# A nanobody on the strands and loops of a Bartonella DUF4926 protein

The surface covered by this nanobody belonged to a DUF4926 domain-containing protein from an unclassified Bartonella. It consisted mainly of strands and adjoining loops, and combined acidic side chains, a largely nonpolar patch and a stretch of backbone open to hydrogen bonding. All structures and changes in binding described here were predicted, not measured.

Target sequence, possibly a single domain of the protein: MKYKLFDIVVVLEDLETENLQKGERGTIIEIFSNPCIAYEVEFIDDRGVTFKQIPLLPTQISPWSSD

Starting nanobody: QVQLVESGGGLVQAGGSLRLSCAASGRTSSIKRIGWFRQAPGKEREFVAAIHMPLGFTYYADSVKGRFTISRDNAKNTVYLQMNSLKPEDTAVYYCAADVNGRRRYAEEGYDYWGQGTQVTVSS

The predicted pose of the binder on its target:
Amino acid sequence: MKYKLFDIVVVLEDLETENLQKGERGTIIEIFSNPCIAYEVEFIDDRGVTFKQIPLLPTQISPWSSD
Amino acid sequence: QVQLVESGGGLVQAGGSLRLSCAASGRTSSIKRIGWFRQAPGKEREFVAAIHMPLGFTYYADSVKGRFTISRDNAKNTVYLQMNSLKPEDTAVYYCAADVNGRRRYAEEGYDYWGQGTQVTVSS
């Protein structure tokens, strides 16, 4: 398992069908293993309002880091 | 746009099983999730289960985990809710709903299109 619950991740490329842009930051709120490994990611706007909760594949996200 | 038709409701004894069907038509390629909600008399409509249509991931309310199974037939744009070990507290009108935006997985306000509902009655 590459990520765990409540990890902060970043969308790697624009996801046009989801209206999400590369660089959007979200939080993992659920982990799926069937039919394959995926992560439910929550995206919140500037006002703290959830605007998307969707499953994303490991290849669609990367770790968010403030290194 | 999207039309949803439920079927399979009825009367069943406690401990029994029932399978609900939800047939989707119209712009079905836009559907992100199909879910089931239920409303008992005098209560608010509550989330039961949902399935992510493109990827097949499933969501369940705690009260039905282990007893209900949601599944899909991709070729027919149909979603099934298999309800086992039914209890009198499962008595409600069950609604099929479609989420085309992906905003909220559990909240009814995240679902844009609704069926007419089908009655499920579980006798003790």

Numbering runs sequentially along each chain, with no antibody scheme, and residues belong to the binder unless marked as the target's.

At the start, Lys32 and Arg33 in CDR1 formed salt bridges with target Glu18 and Glu40, respectively. In CDR2, Phe57 lay across target Phe32, Asn34, Pro35, Cys36, Ala38 and Pro55, while His52 touched target Pro55 and Tyr59 met target Phe32 and Glu40. CDR3 hydrogen-bonded through its backbone to target Lys52 and Gln53, and its Arg105 paired with target Glu30.

## Around the target's Glu40 and Gln53

The mutant R33Y+R103L underperformed the starting design in silico by a wide margin. Arg33 had supplied both a salt bridge to target Glu40 and a hydrogen bond to the backbone of target Gln53, while Arg103 had rested against target Phe51. The mutant could not be placed reliably on the target. Loss of the charge pair was a plausible cause, although this comparison could not separate the two mutations.

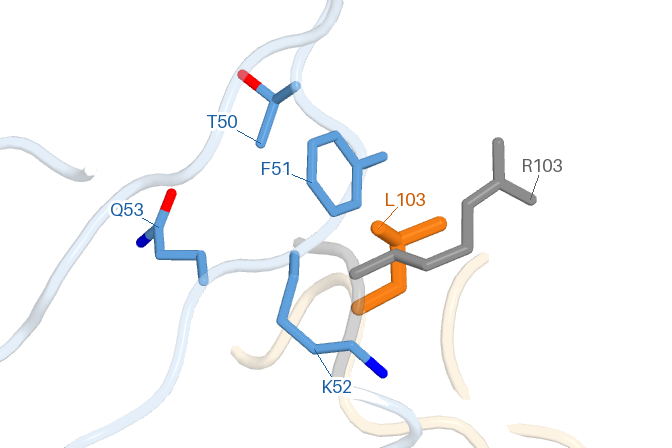
R103L beside target Thr50, Phe51, Lys52 and Gln53, with the old side chain in gray, the new one in orange and target residues in blue. Dashes in these pictures mark polar contacts in a single prediction; the text goes by what most predictions agree on, which may be fewer bonds.

With G56M+Y59V, predicted affinity fell steeply. Gly56 had only grazed target Pro35, whereas Tyr59 had packed against target Phe32 and Glu40 and hydrogen-bonded to the latter. Valine has neither the reach nor the hydroxyl for that role, but no dependable complex emerged to show which mutation did the damage.

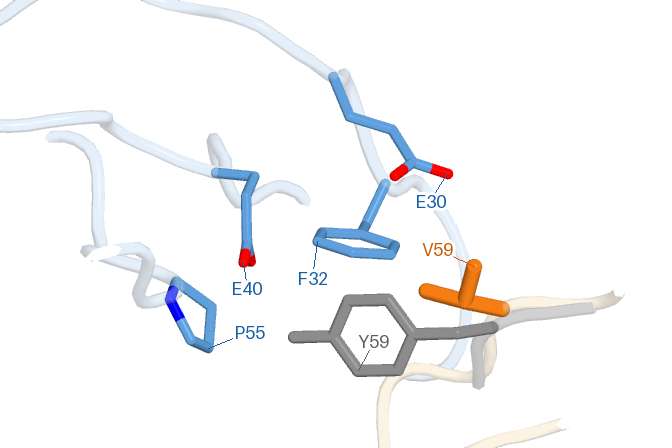
Y59V, overlaid on the earlier design's pose, with target Glu30, Phe32, Glu40 and Pro55.

G102S was predicted to be beneficial. Serine kept the backbone hydrogen bond that glycine had made with target Gln53 and added a hydrogen bond to target Glu18; nearby, Tyr106 gained one to target Glu30. A small hydroxyl-bearing side chain apparently could reach a carboxylate without disturbing the backbone pairing. This mutant became the best design so far.

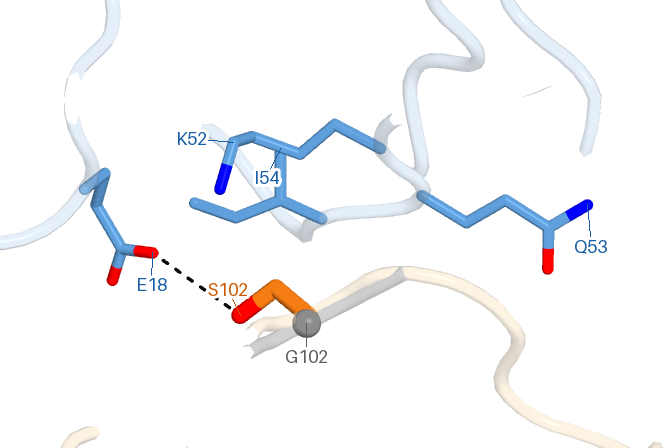
G102S with target Glu18, Lys52, Gln53 and Ile54.

Adding G56L+R103K made that design far less likely to bind, by the model. Leu56 brushed target Pro35 as lightly as glycine had, and Lys103 kept the backbone bond to target Gln53 while packing against target Phe51. These contacts did not explain the loss. One possibility was that CDR2 needed a backbone shape that glycine adopts more easily than other residues.

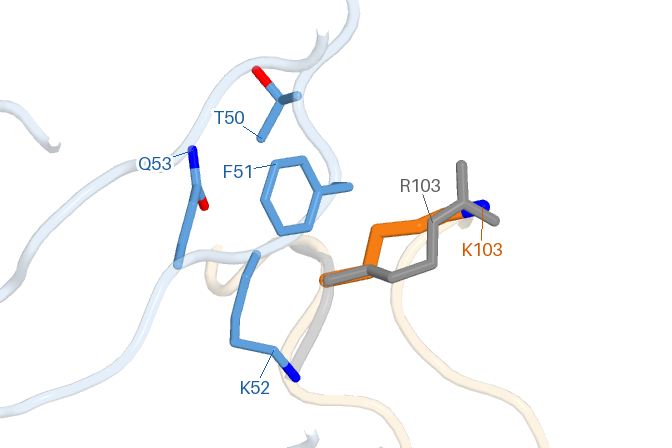
R103K alongside target Thr50 through Gln53.

Y59R+R103M was predicted to be strongly deleterious. The model found no convincing arrangement to replace the one in which Tyr59 met target Phe32 and Glu40 and Arg103 bonded to the backbone of target Gln53. Arginine at 59 could in principle pair with the glutamate, but it may have been a poor substitute for an aromatic ring.

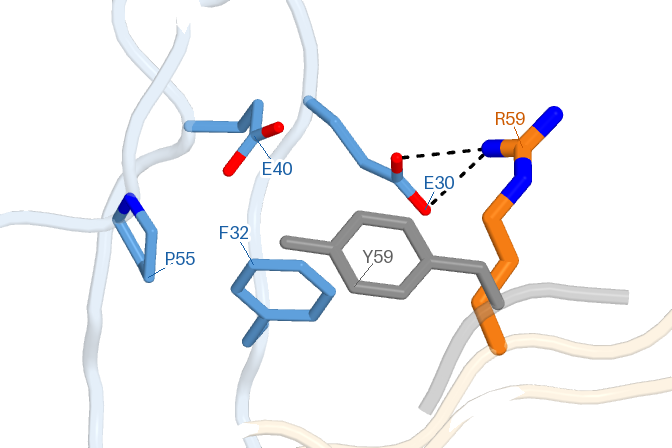
Y59R with target Glu30, Phe32, Glu40 and Pro55.

For Y59D+R103Y, predicted affinity decreased sharply. The same contacts were at stake, and the binding geometry was again uncertain. Aspartate at 59 would remove the ring and bring a negative charge near target Glu40 and Glu30, a likely penalty whatever Tyr103 contributed.

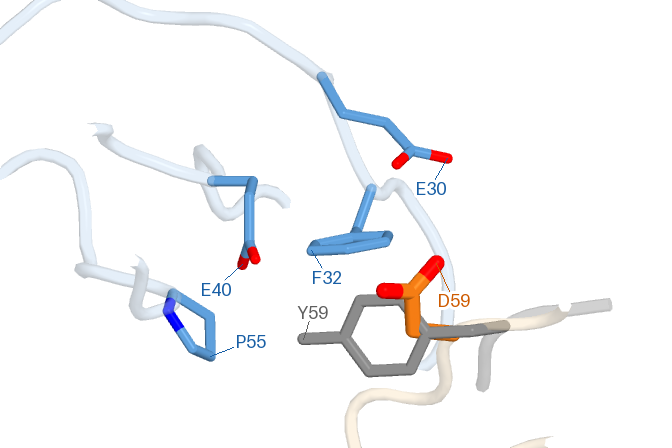
Y59D near target Glu30, Phe32, Glu40 and Pro55.

## CDR3 and the margin of CDR2

R105P was predicted to be neutral and was not kept. Arg105 had packed against target Ile29 and Glu40, formed a salt bridge with target Glu30 and hydrogen-bonded through its backbone to target Gln53. Proline simply rested on that glutamine. Either the arginine's contacts were worth little overall, or the stiffness of proline made up for their loss.

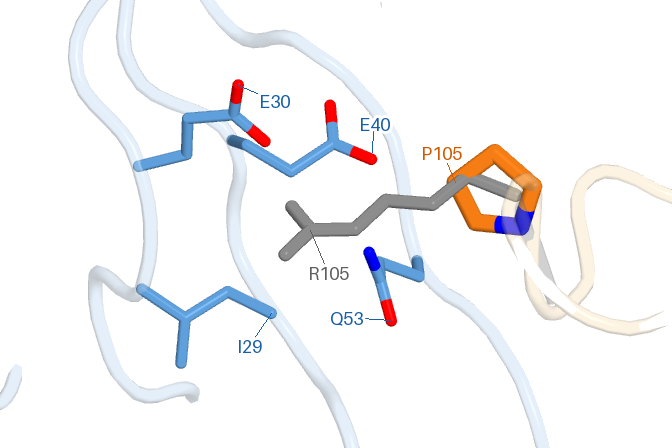
R105P among target Ile29, Glu30, Glu40 and Gln53.

The single mutation M53W lowered predicted affinity. Neither methionine nor tryptophan made a lasting contact with the target, so the interface offered no direct explanation. The larger ring may have disturbed the nanobody's own loops.

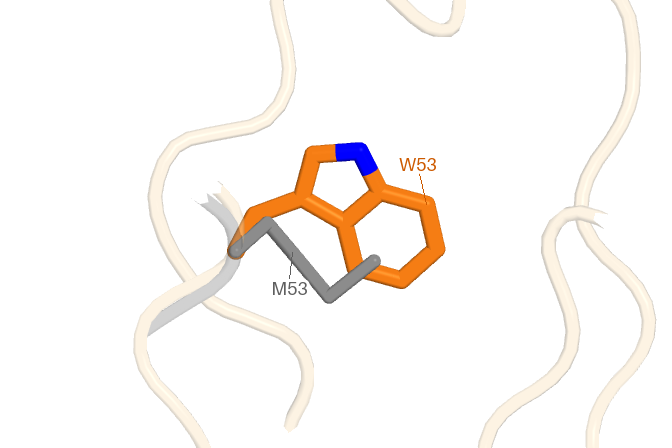
M53W, with no target residue close enough to be drawn.

G56I+R103Y fell far behind the best design so far in silico. Gly56 had skimmed target Pro35 and Arg103 had paired with the backbone of target Gln53, but the mutant's placement was too uncertain to assign new contacts. A branched residue at 56 could have strained CDR2, though an effect of the tyrosine could not be excluded.

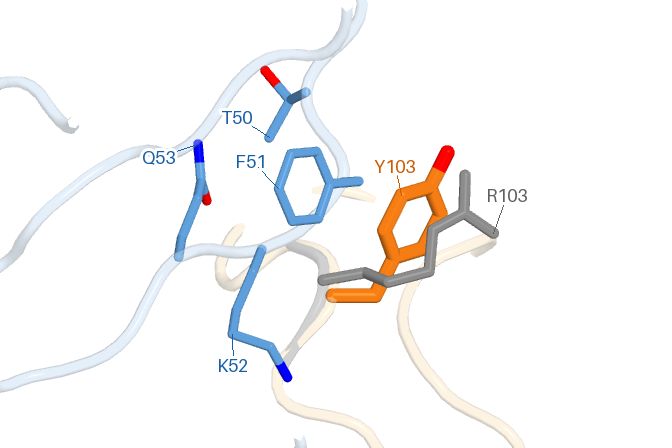
R103Y beside target Thr50 through Gln53.

With L55M+R105P, predicted affinity rose. Leu55 had made only glancing contact with target Pro35 and Pro55, whereas the longer, more flexible methionine packed against target Leu57. Pro105 again traded the arginine's contacts for packing against target Gln53. Because R105P alone had been neutral in the same background, the gain probably came from Met55, by itself or in cooperation with the proline. Both mutations were carried forward.

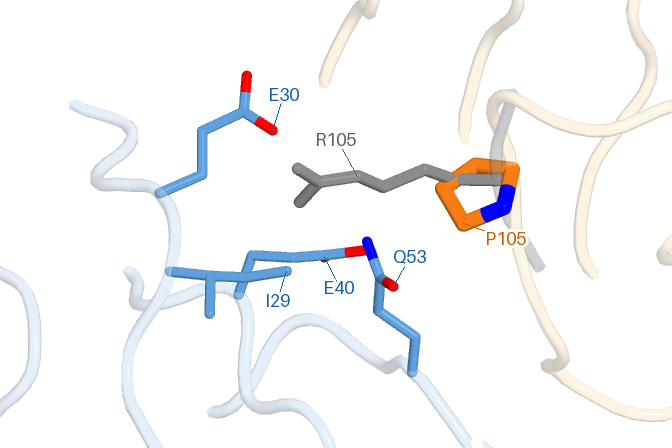
R105P in the L55M+R105P mutant, with target Ile29, Glu30, Glu40 and Gln53.

R103F+Y106R outperformed that design in silico. Arg103 had by then been only loosely associated with target Phe51, Lys52 and Gln53, and phenylalanine settled against target Thr50 and Phe51. At 106, a hydrogen bond to target Glu30 became a salt bridge. A ring beside an aromatic neighbor and a cation beside an acid both made chemical sense, and either might have driven the gain. The pair joined the best design so far.

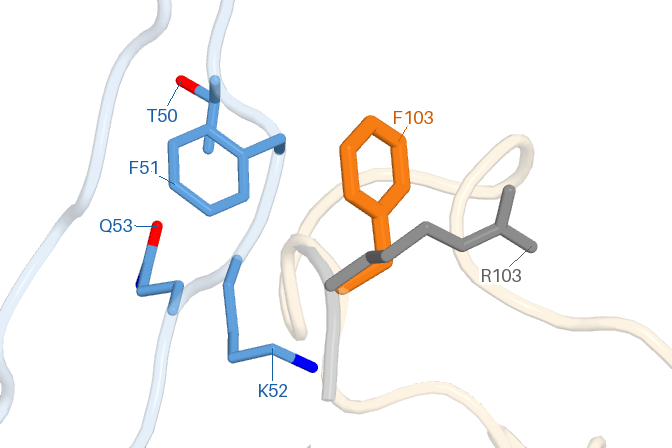
R103F with target Thr50, Phe51, Lys52 and Gln53.

## CDR1 and CDR2 opposite the target's glutamates

R33Y, on its own, caused a large decrease in predicted affinity. Arg33 had linked target Glu40 and the backbone of target Gln53, and with tyrosine there the model no longer settled on a credible complex. Here the effect belonged to one mutation. It suggested that the charged, hydrogen-bonding guanidinium group was an anchor, and that its removal could have sufficed to undermine R33Y+R103L.

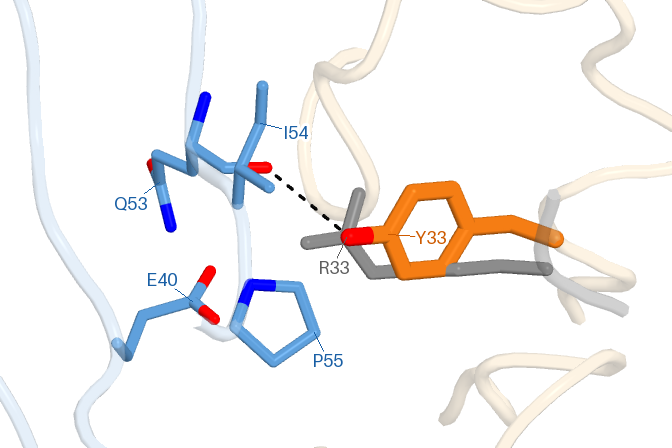
R33Y with target Glu40, Gln53, Ile54 and Pro55.

The G56K+Y59F mutant was much less likely to bind, by the model. Lys56 stayed at the fringe of target Pro35. Phe59 preserved the packing against target Phe32 and Glu40 and extended it to target Glu30, but lost the hydrogen bond to target Glu40. The missing hydroxyl, the missing glycine or both could have been responsible.

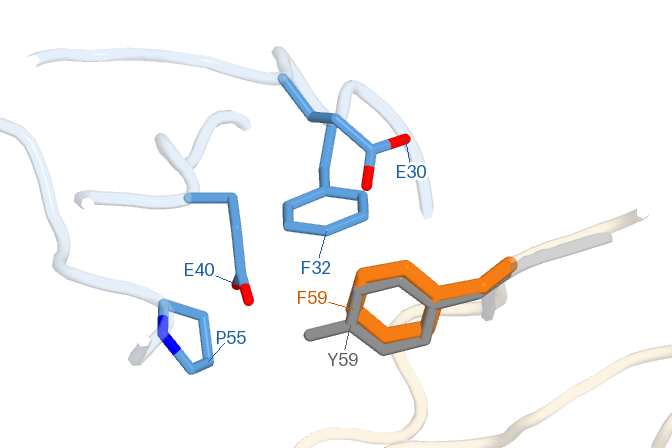
Y59F beside target Glu30, Phe32, Glu40 and Pro55.

K32S+D99Q left predicted affinity essentially unchanged and was not adopted. Serine gave up the lysine's salt bridge to target Glu18 and its hydrogen bond to the backbone of target Thr17, while position 99 had no persistent target contact in either form. Elsewhere, Ser102 gained packing against target Ile54, Asn101 lost its bond to target Lys52, and Pro105 lost contact with target Gln53. Unless these changes offset one another, the salt bridge of Lys32 mattered much less than that of Arg33.

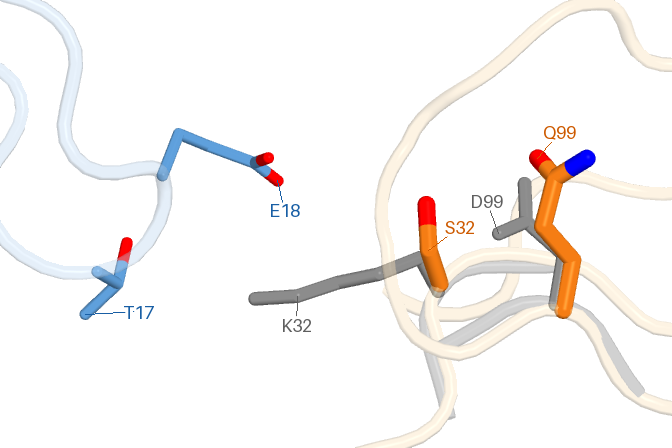
K32S+D99Q with target Thr17 and Glu18.

## CDR3 along the target's strand

The double reversion F103R+P105R was predicted to be severely deleterious. It removed the phenyl ring from target Thr50 and Phe51 and the proline from target Gln53, and yielded no trustworthy pose. Both arginines had been tolerated earlier, but with Arg106 present they now completed an unbroken run of arginines from 103 to 106. Crowded positive charge may have compounded the lost packing.

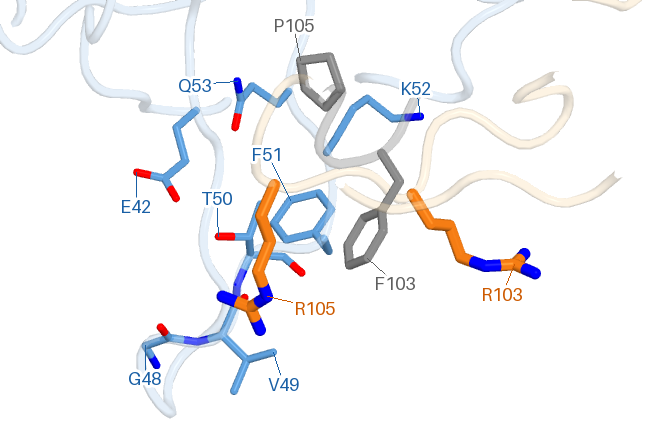
F103R+P105R, overlaid on the earlier design's pose, with target Glu42 and Gly48 through Gln53.

S102H+P105A increased predicted affinity. Histidine retained the serine's hydrogen bonds to target Glu18 and Gln53 and added packing against target Glu18 and Ile54. Ala105 replaced the proline's packing with a backbone hydrogen bond to target Gln53, a residue that also gained a backbone bond from Phe103 and contact with Arg104. Tyr59 reached target Glu30, while Lys32 lost its bond to target Thr17.

A fuller side chain at 102 and a backbone NH at 105, which proline lacks, may together have seated CDR3 more closely along the strand. Both mutations were retained.

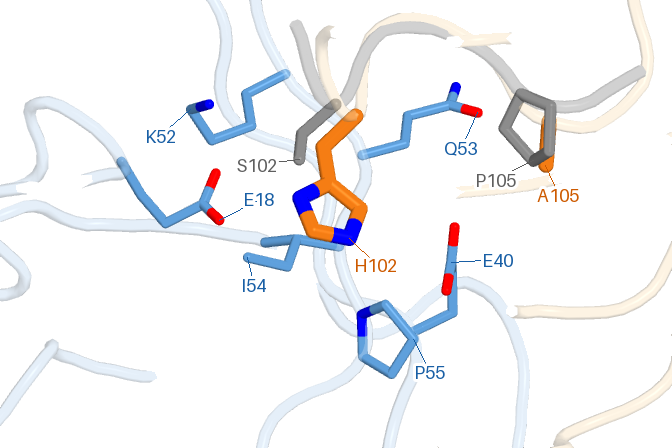
S102H+P105A with target Glu18, Glu40 and Lys52 through Pro55.

When H102G+F103R restored two starting residues, predicted affinity fell. Both positions kept their backbone bonds with target Gln53, but their contacts with target Glu18, Ile54, Thr50 and Phe51 disappeared. Arg104 and Ala105 also let go of target Gln53, although Lys32 regained its bond to target Thr17. Backbone pairing thus seemed to work better with side-chain packing around it.

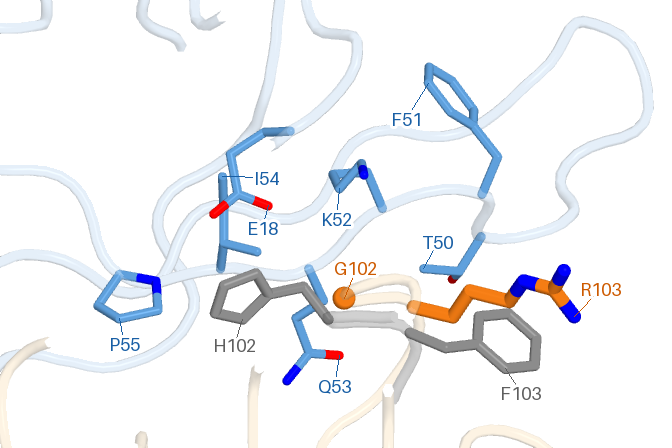
H102G+F103R with target Glu18 and Thr50 through Pro55.

## The surfaces around the target's Phe32 and Phe51

G56I+F57V greatly underperformed the best design so far in silico. Isoleucine, like glycine, scarcely met target Asn34 and Pro35. Of the broad patch that Phe57 had covered, valine reached only target Phe32. Met55 picked up packing against target Pro55 and Leu57, but Tyr59 and His102 lost packing against target Glu30 and Glu18, respectively, and Asn101 lost its bond to target Lys52. Uncovering the nonpolar patch was a likely cost, possibly added to that of replacing Gly56.

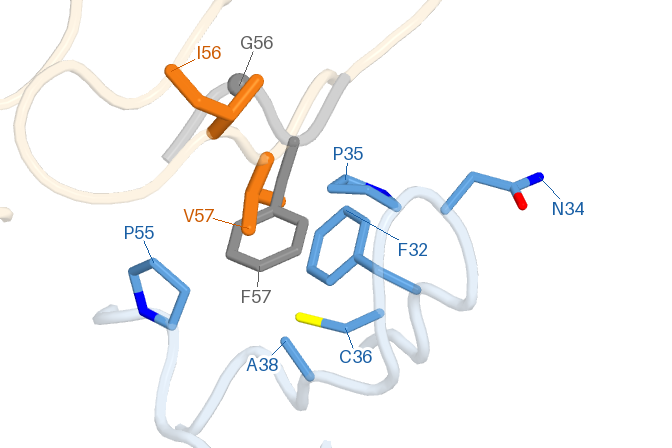
G56I+F57V with target Phe32, Asn34, Pro35, Cys36, Ala38 and Pro55.

F103M+R106L brought a steep fall in predicted affinity. Methionine still touched target Phe51 and kept the backbone bond to target Gln53, but no longer covered target Thr50. Leucine lost the salt bridge to target Glu30 and found no stable partner. Tyr59 also withdrew from target Glu30, and Arg104 from target Gln53. The result supported the value of the ring and the charge as a pair, without ranking them.

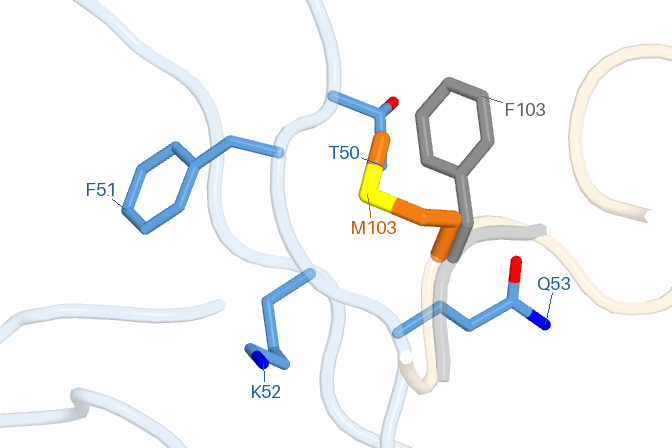
F103M alongside target Thr50 through Gln53.

## The interface as a whole

The best design overall was the one produced by S102H+P105A. It differed from the start by L55M+G102H+R103F+R105A+Y106R, had a far higher predicted affinity, and formed an interface that was modelled with confidence.

Final nanobody: QVQLVESGGGLVQAGGSLRLSCAASGRTSSIKRIGWFRQAPGKEREFVAAIHMPMGFTYYADSVKGRFTISRDNAKNTVYLQMNSLKPEDTAVYYCAADVNHFRARAEEGYDYWGQGTQVTVSS

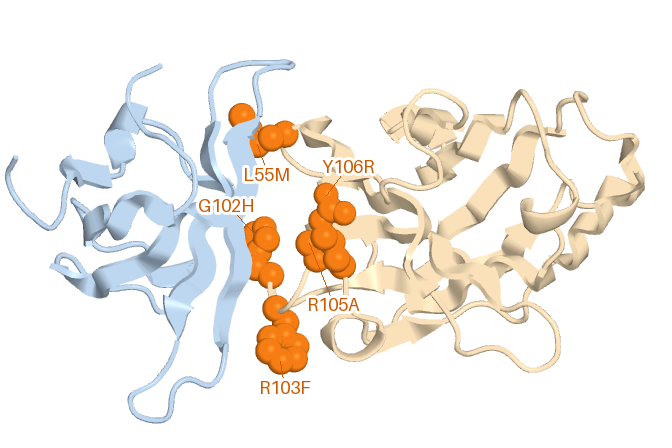
The whole final complex, with the target in pale blue, the binder in pale orange and the side chains that differ from the start as orange spheres.

The predictions favored a binder that answered the target's glutamates at particular positions: arginine at 33 and tyrosine at 59 for target Glu40, arginine at 106 for target Glu30, and a hydrogen-bonding side chain at 102 for target Glu18. The evidence was most direct for Arg33 and for serine over glycine at 102, where histidine later added packing. Lys32 appeared replaceable.

They also favored phenylalanine at 57, over the patch around target Phe32 and Pro55, and at 103, against target Thr50 and Phe51. CDR3 did best with its backbone bonded to target Gln53 and a small residue, alanine, at 105. Methionine was preferred to leucine at 55, although its contact with target Leu57 did not persist in the final model.

The changes to avoid, by these predictions, were removing the charge at 33, shrinking the ring at 57, placing tryptophan at 53 and filling 103 to 106 with arginines. Every mutant that replaced Gly56 or Tyr59 also lost much predicted affinity. Neither was changed alone, but the predictions favored keeping glycine's backbone freedom at 56 and both the ring and the hydroxyl at 59.